# A Helical Minibinder Against a TetR/AcrR Family Transcriptional Regulator

## Starting design and its placement

The target was a TetR/AcrR family transcriptional regulator, and the sequence used may represent only one domain of it. Proteins of this family bind DNA and commonly act as repressors. In what follows, every structure and every effect on binding is a computational inference, not an observation.

Target sequence: MPTPERTSLDAIVAAGRDILEAEGLGGLTMQAVAERVGVRAPSLYKRVRNRSDLVRLIAASAVAELGRRLDAETVPVAGGVRSREATGATDASASTDASASSGAEAAEVARLARVVRRFAHEQPASYRLVFSPGEESGLEVETLREASAPLLAVASRLAGPDHALDAARTLTAWITGFVSMELSGAFRLGGDVDRAFEFGVDRIAAALAPRSG

Starting binder sequence: DEIDIKAAIAFFESSLKSNDEYLEYAEKKQKKTGDPKLAPFIREFKRRLKEFERLLKKVVREAKKGGDEEEIIKELRRLKKMDREMNIKMLRML

Computed backbone of the complex, before any changes:
Amino acid sequence: MPTPERTSLDAIVAAGRDILEAEGLGGLTMQAVAERVGVRAPSLYKRVRNRSDLVRLIAASAVAELGRRLDAETVPVAGGVRSREATGATDASASTDASASSGAEAAEVARLARVVRRFAHEQPASYRLVFSPGEESGLEVETLREASAPLLAVASRLAGPDHALDAARTLTAWITGFVSMELSGAFRLGGDVDRAFEFGVDRIAAALAPRSG
Amino acid sequence: DEIDIKAAIAFFESSLKSNDEYLEYAEKKQKKTGDPKLAPFIREFKRRLKEFERLLKKVVREAKKGGDEEEIIKELRRLKKMDREMNIKMLRML
């Protein structure tokens, strides 16, 4: 068993994320976290200066987790590539350099977009804390840059250096727009929302590739 | 496993090409604007890109020779880390 002092910041943040998901930002208080981790509030203040500091640490933890999930999906790894190998993707891989490269980047965009969508459905309060305009997360710009680097990098490879930031913003706006509408129940016309998501991701990625003509 | 290695190599070869394009873009921007903050970023990025390219060429040679897969995968993980760090640096410049 680690001592409370050596693991208590990690435990505080973990408890805070659980409270955030169960009760929302309004339920996230120094007292609630102290009770969850089994300490009195003065002990908590030795690690975390105030509620705003707690919220920032929780947001940073959530963003770090999202960043790790995104990074895991950037390089084709055994699971996905092995599955395609088994299906006879022996094929067309030698056929065209530019076309093959664009297709690979579009597939990467889809994988990254699915990560964001899955994260938002698993942890909607954390998602809102990180992505909603005007939220009191207190996140540093550098923390966001590091976590979002895979999405920004693939957008850059798709659109080239002149439009890298434009492409990244286009992807982010579409992905977060779709996911936020989904979470708020805005898709009321029925139909297959999963199919719509996949359709949109494919079309946006294709639109960002440079036009040859 | 071999196809996974080939797919990873192709990914990093595409990344190298993209980073070369970024380097050219950054060099033109510095020449046009004269921004003194760009010179140290370009110098460091060029150094990192040369190291990345050298390691990638080594991995490609070892993969072609049927070298030790555990070592090749270890080097591919190093390439992934280097790639991520270069992309972060590049995005700071943008």

The binder was a helical minibinder of 94 residues that met the target mainly through its first and third helices. At its N-terminus, the binder's Asp4 lay against the target's Ala78. Along helix 1, Ala7, Phe11 and Phe12 covered a target loop around Val75 and Pro76, with Phe11 also reaching Thr74 and Arg157. Ser14 hydrogen-bonded to the target's Glu105, Ser18 rested on Arg157, and Glu21, Tyr22 and Tyr25 gathered about Pro161.

Helix 3 mixed charged and apolar contacts. Lys80 and Arg84 of the binder both engaged the target's Asp71, and Arg92 formed a salt bridge with Glu142. Between them, Asn87, Ile88 and Leu91 faced Ala153, Ala149 and Leu152. Each trial below altered one or two binder residues in the best design then available, termed the incumbent.

## 1. Trial 1: p.Lys80Asn

The first substitution, p.Lys80Asn, lay in helix 3 of the binder. Lys80 hydrogen-bonded to the backbone of the target's Asp71 and packed against Asp71 and Val75. Asparagine is also polar, but it is shorter and carries no charge.

When compared with the incumbent, p.Lys80Asn in the binder was predicted to produce looser binding, and the starting design was retained. The model did not place Asn80 confidently against the target. The likely reason is the loss of a long, positively charged side chain beside the acidic Asp71.

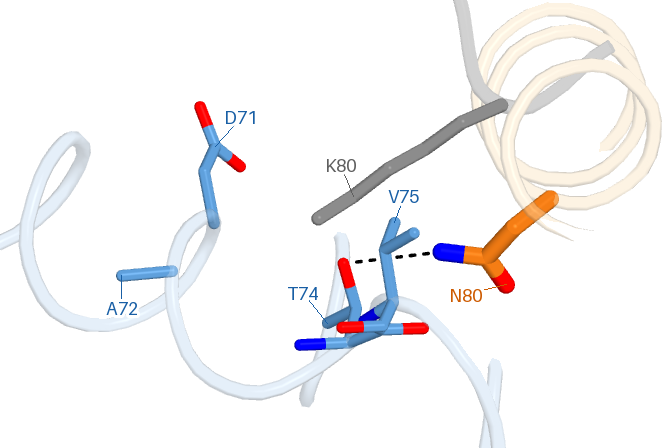
Close-up of p.Lys80Asn with target residues Asp71, Ala72, Thr74 and Val75; the old side chain is gray, the new one orange and the target's residues blue. Each close-up shows one of several predicted models, with close polar atoms joined by dashes; some don't hold up in repeat predictions, and the text doesn't count them.

## 2. Trial 2: p.Phe11His

The substitution p.Phe11His lay in helix 1. Phe11 was among the most extensively buried residues of the starting interface, packing on the target's Thr74, Val75, Pro76 and Arg157. Histidine keeps an aromatic ring, but a smaller and more polar one.

As a result of p.Phe11His, predicted affinity toward the target was gained, and by a large margin. The variant became the incumbent. His11 itself kept only the contact with Pro76. Elsewhere, the backbones of the binder's Glu2 and Asp4 gained hydrogen bonds with those of the target's Ala78 and Pro76, and Asp4 also packed on Val77. A smaller, polar ring may have suited this site better by letting the N-terminal segment settle, although the contacts alone do not account for so large a gain.

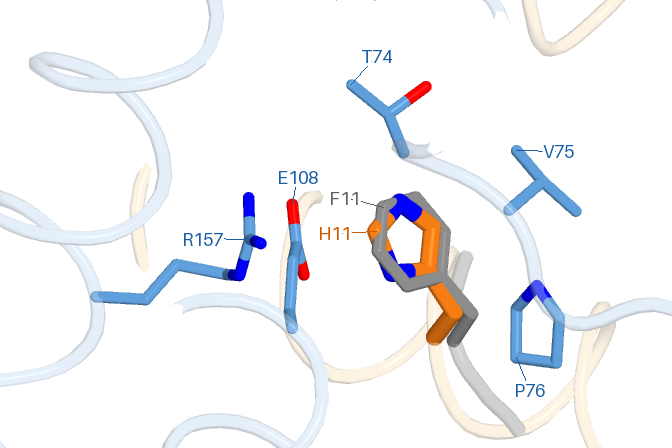
Close-up of p.Phe11His with target residues Thr74, Val75, Pro76, Glu108 and Arg157.

## 3. Trial 3: p.Asp4Met

The substitution p.Asp4Met fell in the N-terminal loop of the binder. Asp4 paired through its backbone with the target's Pro76 and packed on Val77 and Ala78. Methionine offered a longer, apolar side chain to the same largely apolar loop.

In the p.Asp4Met variant, the binder's hold on the target was predicted to be weaker, so Asp4 was kept. Met4 packed on Pro76, Val77 and Ala78, but the pose shifted. The backbone hydrogen bonds of residues 2 and 4 were lost, as were the contacts of Ala7 and His11 with Pro76; His11 moved onto Val75, and Ile73 of the binder met Ala78. The added apolar contact probably did not repay the loss of the backbone pairing.

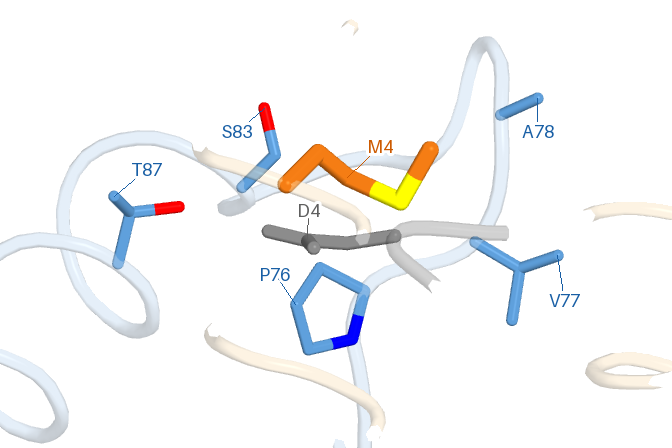
Close-up of p.Asp4Met with target residues Pro76, Val77, Ala78, Ser83 and Thr87.

## 4. Trial 4: p.His11Tyr with p.Tyr22Met

Two substitutions in helix 1 were made together. In p.His11Tyr, a larger aromatic residue replaced the histidine that rested on the target's Pro76. In p.Tyr22Met, a flexible apolar chain replaced a tyrosine that made only slight contact with Pro161.

The binder bearing p.His11Tyr and p.Tyr22Met was predicted to engage the target about as tightly as the incumbent did, and neither substitution was carried forward. Tyr11 packed on Thr74, Val75, Pro76, Glu108 and Arg157 and hydrogen-bonded to Glu108, while Met22 packed on Pro161. Against this, the backbone hydrogen bonds of Glu2 and Asp4 disappeared, along with Asp4's contact with Val77. Gains at the ring and losses at the N-terminus may have offset one another, but the share of each substitution cannot be separated.

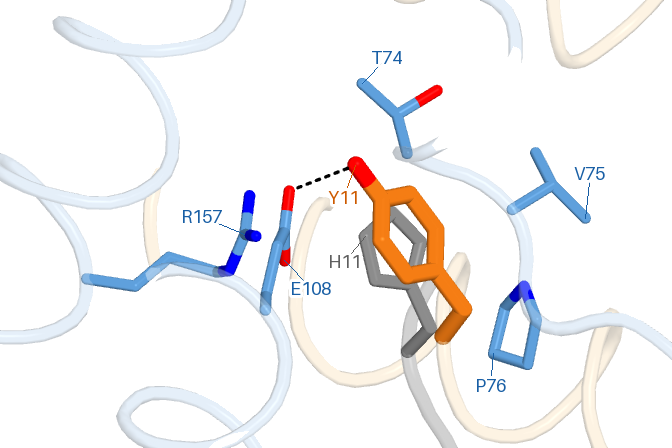
Close-up of p.His11Tyr with target residues Thr74, Val75, Pro76, Glu108 and Arg157.

## 5. Trial 5: p.Arg92Glu

The substitution p.Arg92Glu reversed a charge near the end of helix 3. In the incumbent, Arg92 formed salt bridges with two acidic target residues, Glu142 and Glu146.

A charge reversal on helix 3, p.Arg92Glu in the binder was predicted to leave binding to the target much as it was. Without a gain, Arg92 stayed in place. Glu92 gave up both salt bridges and packed instead on the target's Arg145. Proximity to that positive charge may have compensated for the lost pairs, since this patch of the target carries both signs of charge.

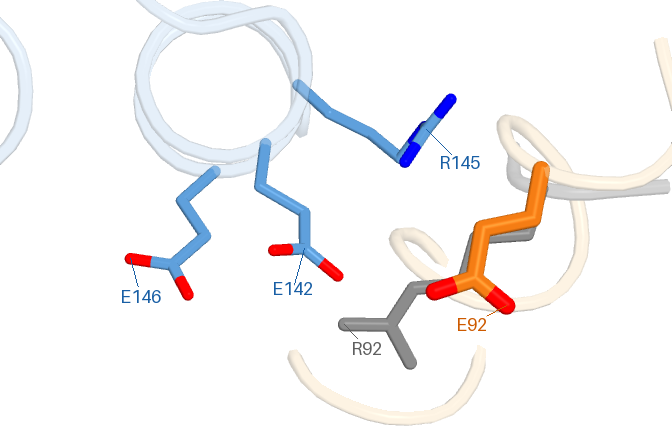
Close-up of p.Arg92Glu with target residues Glu142, Arg145 and Glu146.

## 6. Trial 6: p.Ser18Thr

The substitution p.Ser18Thr, in the middle of helix 1, added a single methyl group. Ser18 packed on the target's Arg157.

Following p.Ser18Thr, the binder was expected to bind the target less tightly, and serine was retained. Thr18 touched Ser156 as well as Arg157, and Tyr22 gained a hydrogen bond and packing with Ser156. The pose nevertheless shifted: His11 reached Val75, while the backbone hydrogen bonds of Glu2 and Asp4 and the contact of Asp4 with Val77 were lost. The extra bulk may have been enough to displace the helix slightly, at the expense of the N-terminus.

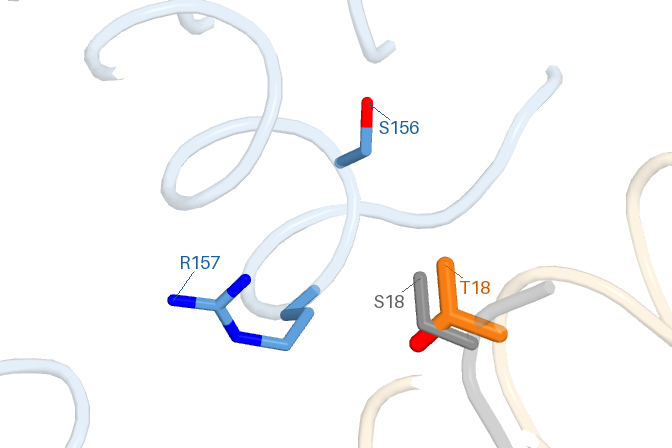
Close-up of p.Ser18Thr with target residues Ser156 and Arg157.

## 7. Trial 7: p.Ser14Arg

The substitution p.Ser14Arg, also in helix 1, exchanged a small polar residue for a long, positively charged one. Ser14 hydrogen-bonded to the target's Glu105.

When compared with the incumbent, p.Ser14Arg in the binder was predicted to produce tighter binding, and it was carried forward. Arg14 formed a salt bridge with Glu105 and packed on Ser101. The probable reason is charge complementarity: arginine met the acidic Glu105 with an opposite charge, where serine had offered only a neutral hydrogen bond.

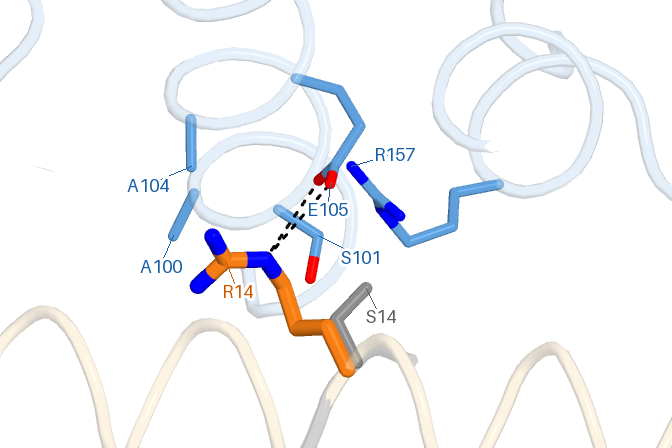
Close-up of p.Ser14Arg with target residues Ala100, Ser101, Ala104, Glu105 and Arg157.

## 8. Trial 8: p.Glu2Asn with p.Ser18Ile

This trial joined a substitution in the N-terminal loop, p.Glu2Asn, to one in helix 1, p.Ser18Ile. Glu2 was bonded through its backbone to the backbone of the target's Ala78, and Ser18 packed on Arg157.

As a result of p.Glu2Asn and p.Ser18Ile, predicted affinity toward the target was lost, and the incumbent stood. Asn2 kept the backbone hydrogen bond. Ile18 packed on Ser156, Arg157 and Gly160, Tyr22 reached Ala164 and Asp4 reached Ala78, but His11 lost Pro76. A bulky apolar side chain at position 18 may have fitted poorly, as the smaller threonine also seemed to, though the pairing leaves the cause uncertain.

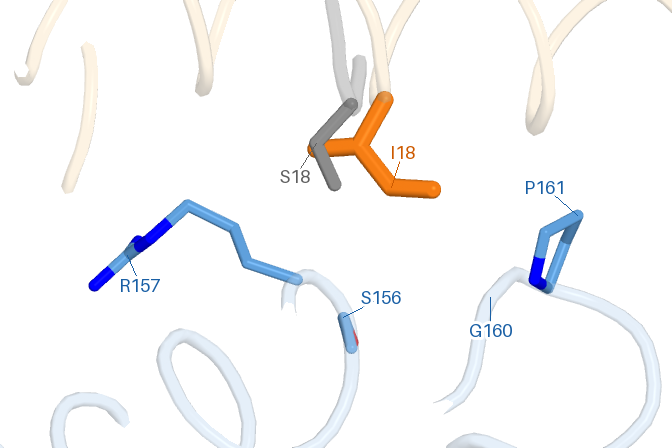
Close-up of p.Ser18Ile with target residues Ser156, Arg157, Gly160 and Pro161.

## 9. Trial 9: p.Asn87Ala with p.Leu94Gln

Both substitutions lay toward the C-terminus. In p.Asn87Ala, a small apolar residue replaced the helix 3 asparagine that packed on the target's Ala153. In p.Leu94Gln, a polar residue replaced the terminal leucine that packed on Leu152.

In the variant carrying p.Asn87Ala and p.Leu94Gln, the binder's hold on the target was predicted to be stronger, and both were carried forward. Ala87 packed on Ala149 and Gln94 on Leu165. Asp4 also gained contact with Ala78, while His11 lost a hydrogen bond to the backbone of Thr74. A small apolar residue plausibly suited the alanine-lined surface facing position 87, but the benefit cannot be assigned to either substitution alone.

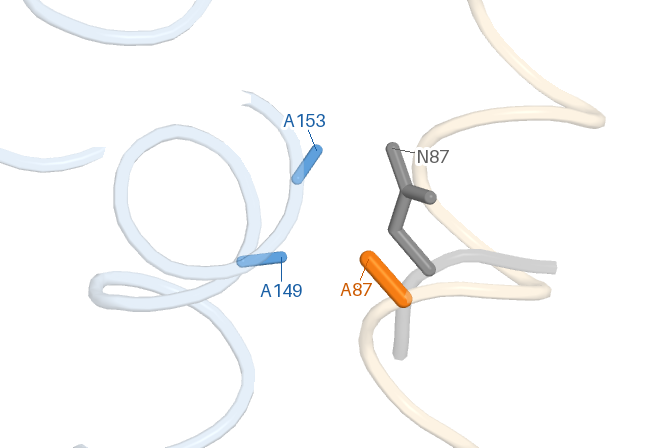
Close-up of p.Asn87Ala with target residues Ala149 and Ala153.

## 10. Trial 10: p.Met90Gly

The substitution p.Met90Gly removed an entire side chain from helix 3. Met90 packed on the target's Leu152.

The binder bearing p.Met90Gly was predicted to engage the target less tightly than the incumbent did, and Met90 was kept. Gly90 made no lasting contact. Ala87 lost Ala149, and Asp4 lost both its backbone hydrogen bond and its packing on Val77, although His11 regained the hydrogen bond to the backbone of Thr74. The likely reason is the loss of apolar contact with Leu152, perhaps aggravated by glycine's tendency to loosen a helix.

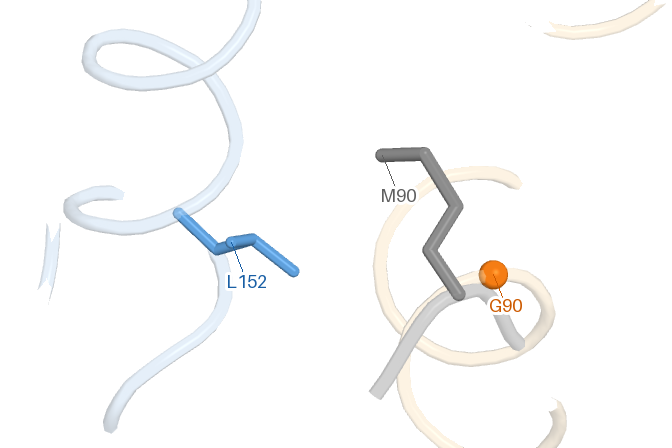
Close-up of p.Met90Gly with target residue Leu152.

## 11. Trial 11: p.Asp4Ile with p.Leu91Asn

The substitution p.Asp4Ile placed a branched apolar residue in the N-terminal loop, where Asp4 paired through its backbone with the target's Pro76 and packed on Val77 and Ala78. The second, p.Leu91Asn, put a polar residue in helix 3, where Leu91 packed on Arg145, Ser148 and Leu152.

An apolar replacement at one end of the interface and a polar one at the other, p.Asp4Ile and p.Leu91Asn in the binder were together predicted to weaken binding to the target greatly. Neither was kept. Ile4 packed only on Pro76, and the backbone hydrogen bonds of residues 2 and 4 were lost. Asn91 still packed on Arg145 and Leu152 and gained hydrogen bonds to Ser148 and to the backbone of Arg145. Ala7 and His11 left Pro76, while His11 and the binder's Leu76 touched Val75 and Val77. The lost N-terminal pairing and the poorer match of asparagine to Leu152 may both have contributed.

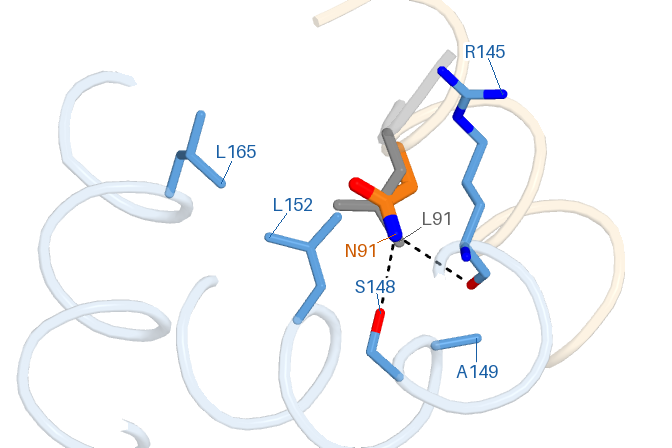
Close-up of p.Leu91Asn with target residues Arg145, Ser148, Ala149, Leu152 and Leu165.

## 12. Trial 12: p.Ala7Asn with p.Tyr22Met

Two helix 1 residues were replaced. Ala7, which packed on the target's Pro76, became a larger polar residue in p.Ala7Asn; Tyr22, which packed on Pro161, became methionine in p.Tyr22Met.

Following p.Ala7Asn and p.Tyr22Met, the binder was expected to bind the target less tightly, and the incumbent was unchanged. Met22 still packed on Pro161, whereas Asn7 retained only a marginal contact with Pro76. The backbone hydrogen bonds of Glu2 and Asp4 were lost; His11 exchanged Pro76 for Val75 and a hydrogen bond to the backbone of Thr74. The polar bulk of asparagine probably suited Pro76 less well than alanine did, but methionine's part was not isolated.

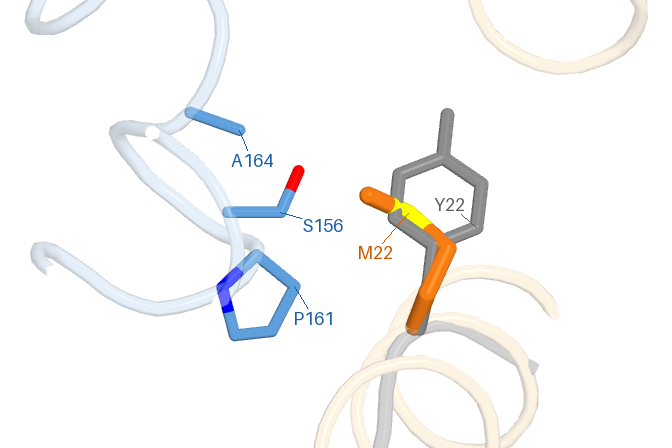
Close-up of p.Tyr22Met with target residues Ser156, Pro161 and Ala164.

## 13. Trial 13: p.Tyr22Phe

The substitution p.Tyr22Phe removed only a hydroxyl group from helix 1. Tyr22 packed on the target's Pro161.

When compared with the incumbent, p.Tyr22Phe in the binder was predicted to produce essentially equivalent binding, and tyrosine was retained. Phe22 kept the contact with Pro161. The aromatic ring, common to both residues, probably supplied most of what this position contributed, with the hydroxyl adding little.

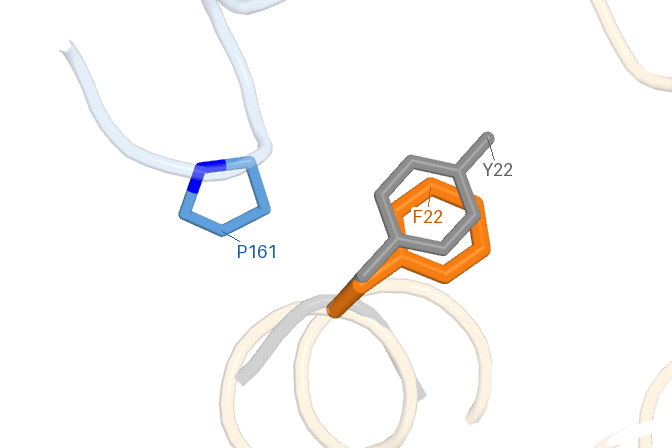
Close-up of p.Tyr22Phe with target residue Pro161.

## 14. Trial 14: p.Asp4Trp with p.Ala87Tyr

Two large aromatic residues were introduced. The substitution p.Asp4Trp replaced the N-terminal residue that paired with the backbone of the target's Pro76 and packed on Val77 and Ala78. In helix 3, p.Ala87Tyr replaced the small residue resting on Ala149.

As a result of p.Asp4Trp and p.Ala87Tyr, predicted affinity toward the target was lost, again by a large margin, and both were set aside. Trp4 packed on the target's Arg84 instead of its former partners, and Tyr87 on Leu152 and Ala153. The backbone hydrogen bonds of residues 2 and 4 were lost, as were His11's contact with Pro76 and Ser18's hydrogen bond to Ser156; His11 packed on Val75. Excess size at one or both positions may have prevented the earlier close fit.

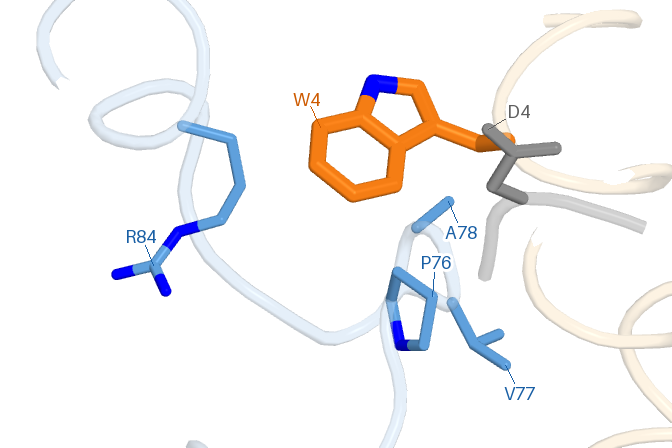
Close-up of p.Asp4Trp with target residues Pro76, Val77, Ala78 and Arg84.

## 15. Trial 15: p.Phe12Val

The substitution p.Phe12Val shortened an apolar residue in helix 1. Phe12 packed on the target's Val75.

In the p.Phe12Val variant, the binder's hold on the target was predicted to be much weaker, and Phe12 was retained. Val12 made no stable contact. His11 gained packing and a backbone-directed hydrogen bond at Thr74 and another hydrogen bond to Glu108, but Asp4 lost Val77 and Met90 lost Leu152. Valine, though apolar, was probably too small to replace the phenylalanine ring against Val75.

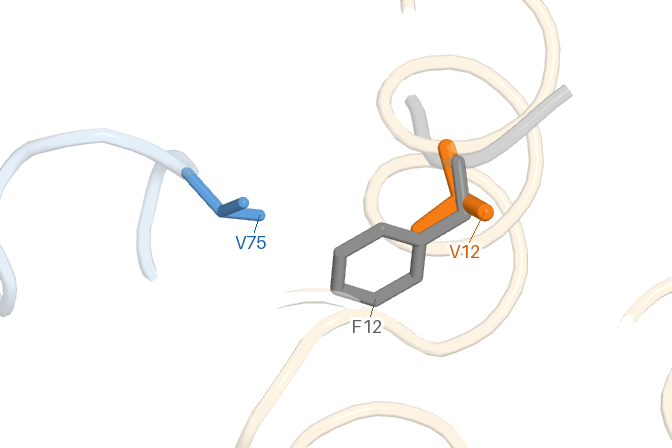
Close-up of p.Phe12Val with target residue Val75.

## The best design

The best design overall was the incumbent established in Trial 9. It carried p.Phe11His, p.Ser14Arg, p.Asn87Ala and p.Leu94Gln, and was predicted to bind far more tightly than the starting design.

Final binder sequence: DEIDIKAAIAHFERSLKSNDEYLEYAEKKQKKTGDPKLAPFIREFKRRLKEFERLLKKVVREAKKGGDEEEIIKELRRLKKMDREMAIKMLRMQ

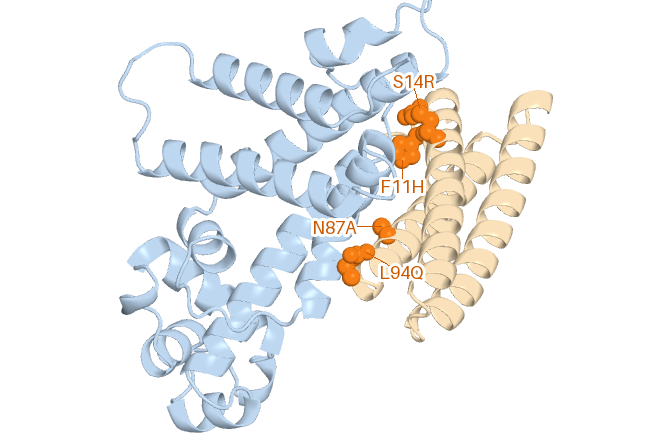
The whole final complex, with the target in pale blue, the binder in pale orange and the side chains that differ from the start shown as orange spheres.

## What this target wants from a binder

The predictions favor an N-terminal segment that pairs through its backbone with the target's Ala78 and Pro76. Aspartate at position 4 was best among the residues tried: methionine alone was worse, and isoleucine and tryptophan each appeared in much poorer pairs. Beside it, small Ala7 suited Pro76, and Phe12 was needed in full size against Val75. At position 11, histidine was strongly preferred to phenylalanine; tyrosine appeared tolerable, though only tested with a second change.

Farther along helix 1, the predictions favor a positive charge at position 14 facing Glu105, a small serine at position 18, and an aromatic residue at position 22 over Pro161, where methionine remains unresolved.

On helix 3, they favor Lys80 near Asp71 and apolar Met90 against Leu152. Leu91 also appears valuable, and a small residue at position 87 seems preferable to a large one, but both inferences rest on paired substitutions, as does any benefit of Gln94. Position 92 tolerated either charge. Above all, the predictions advise against added bulk at positions 4 and 18, and against trimming side chains at 12, 80 and 90.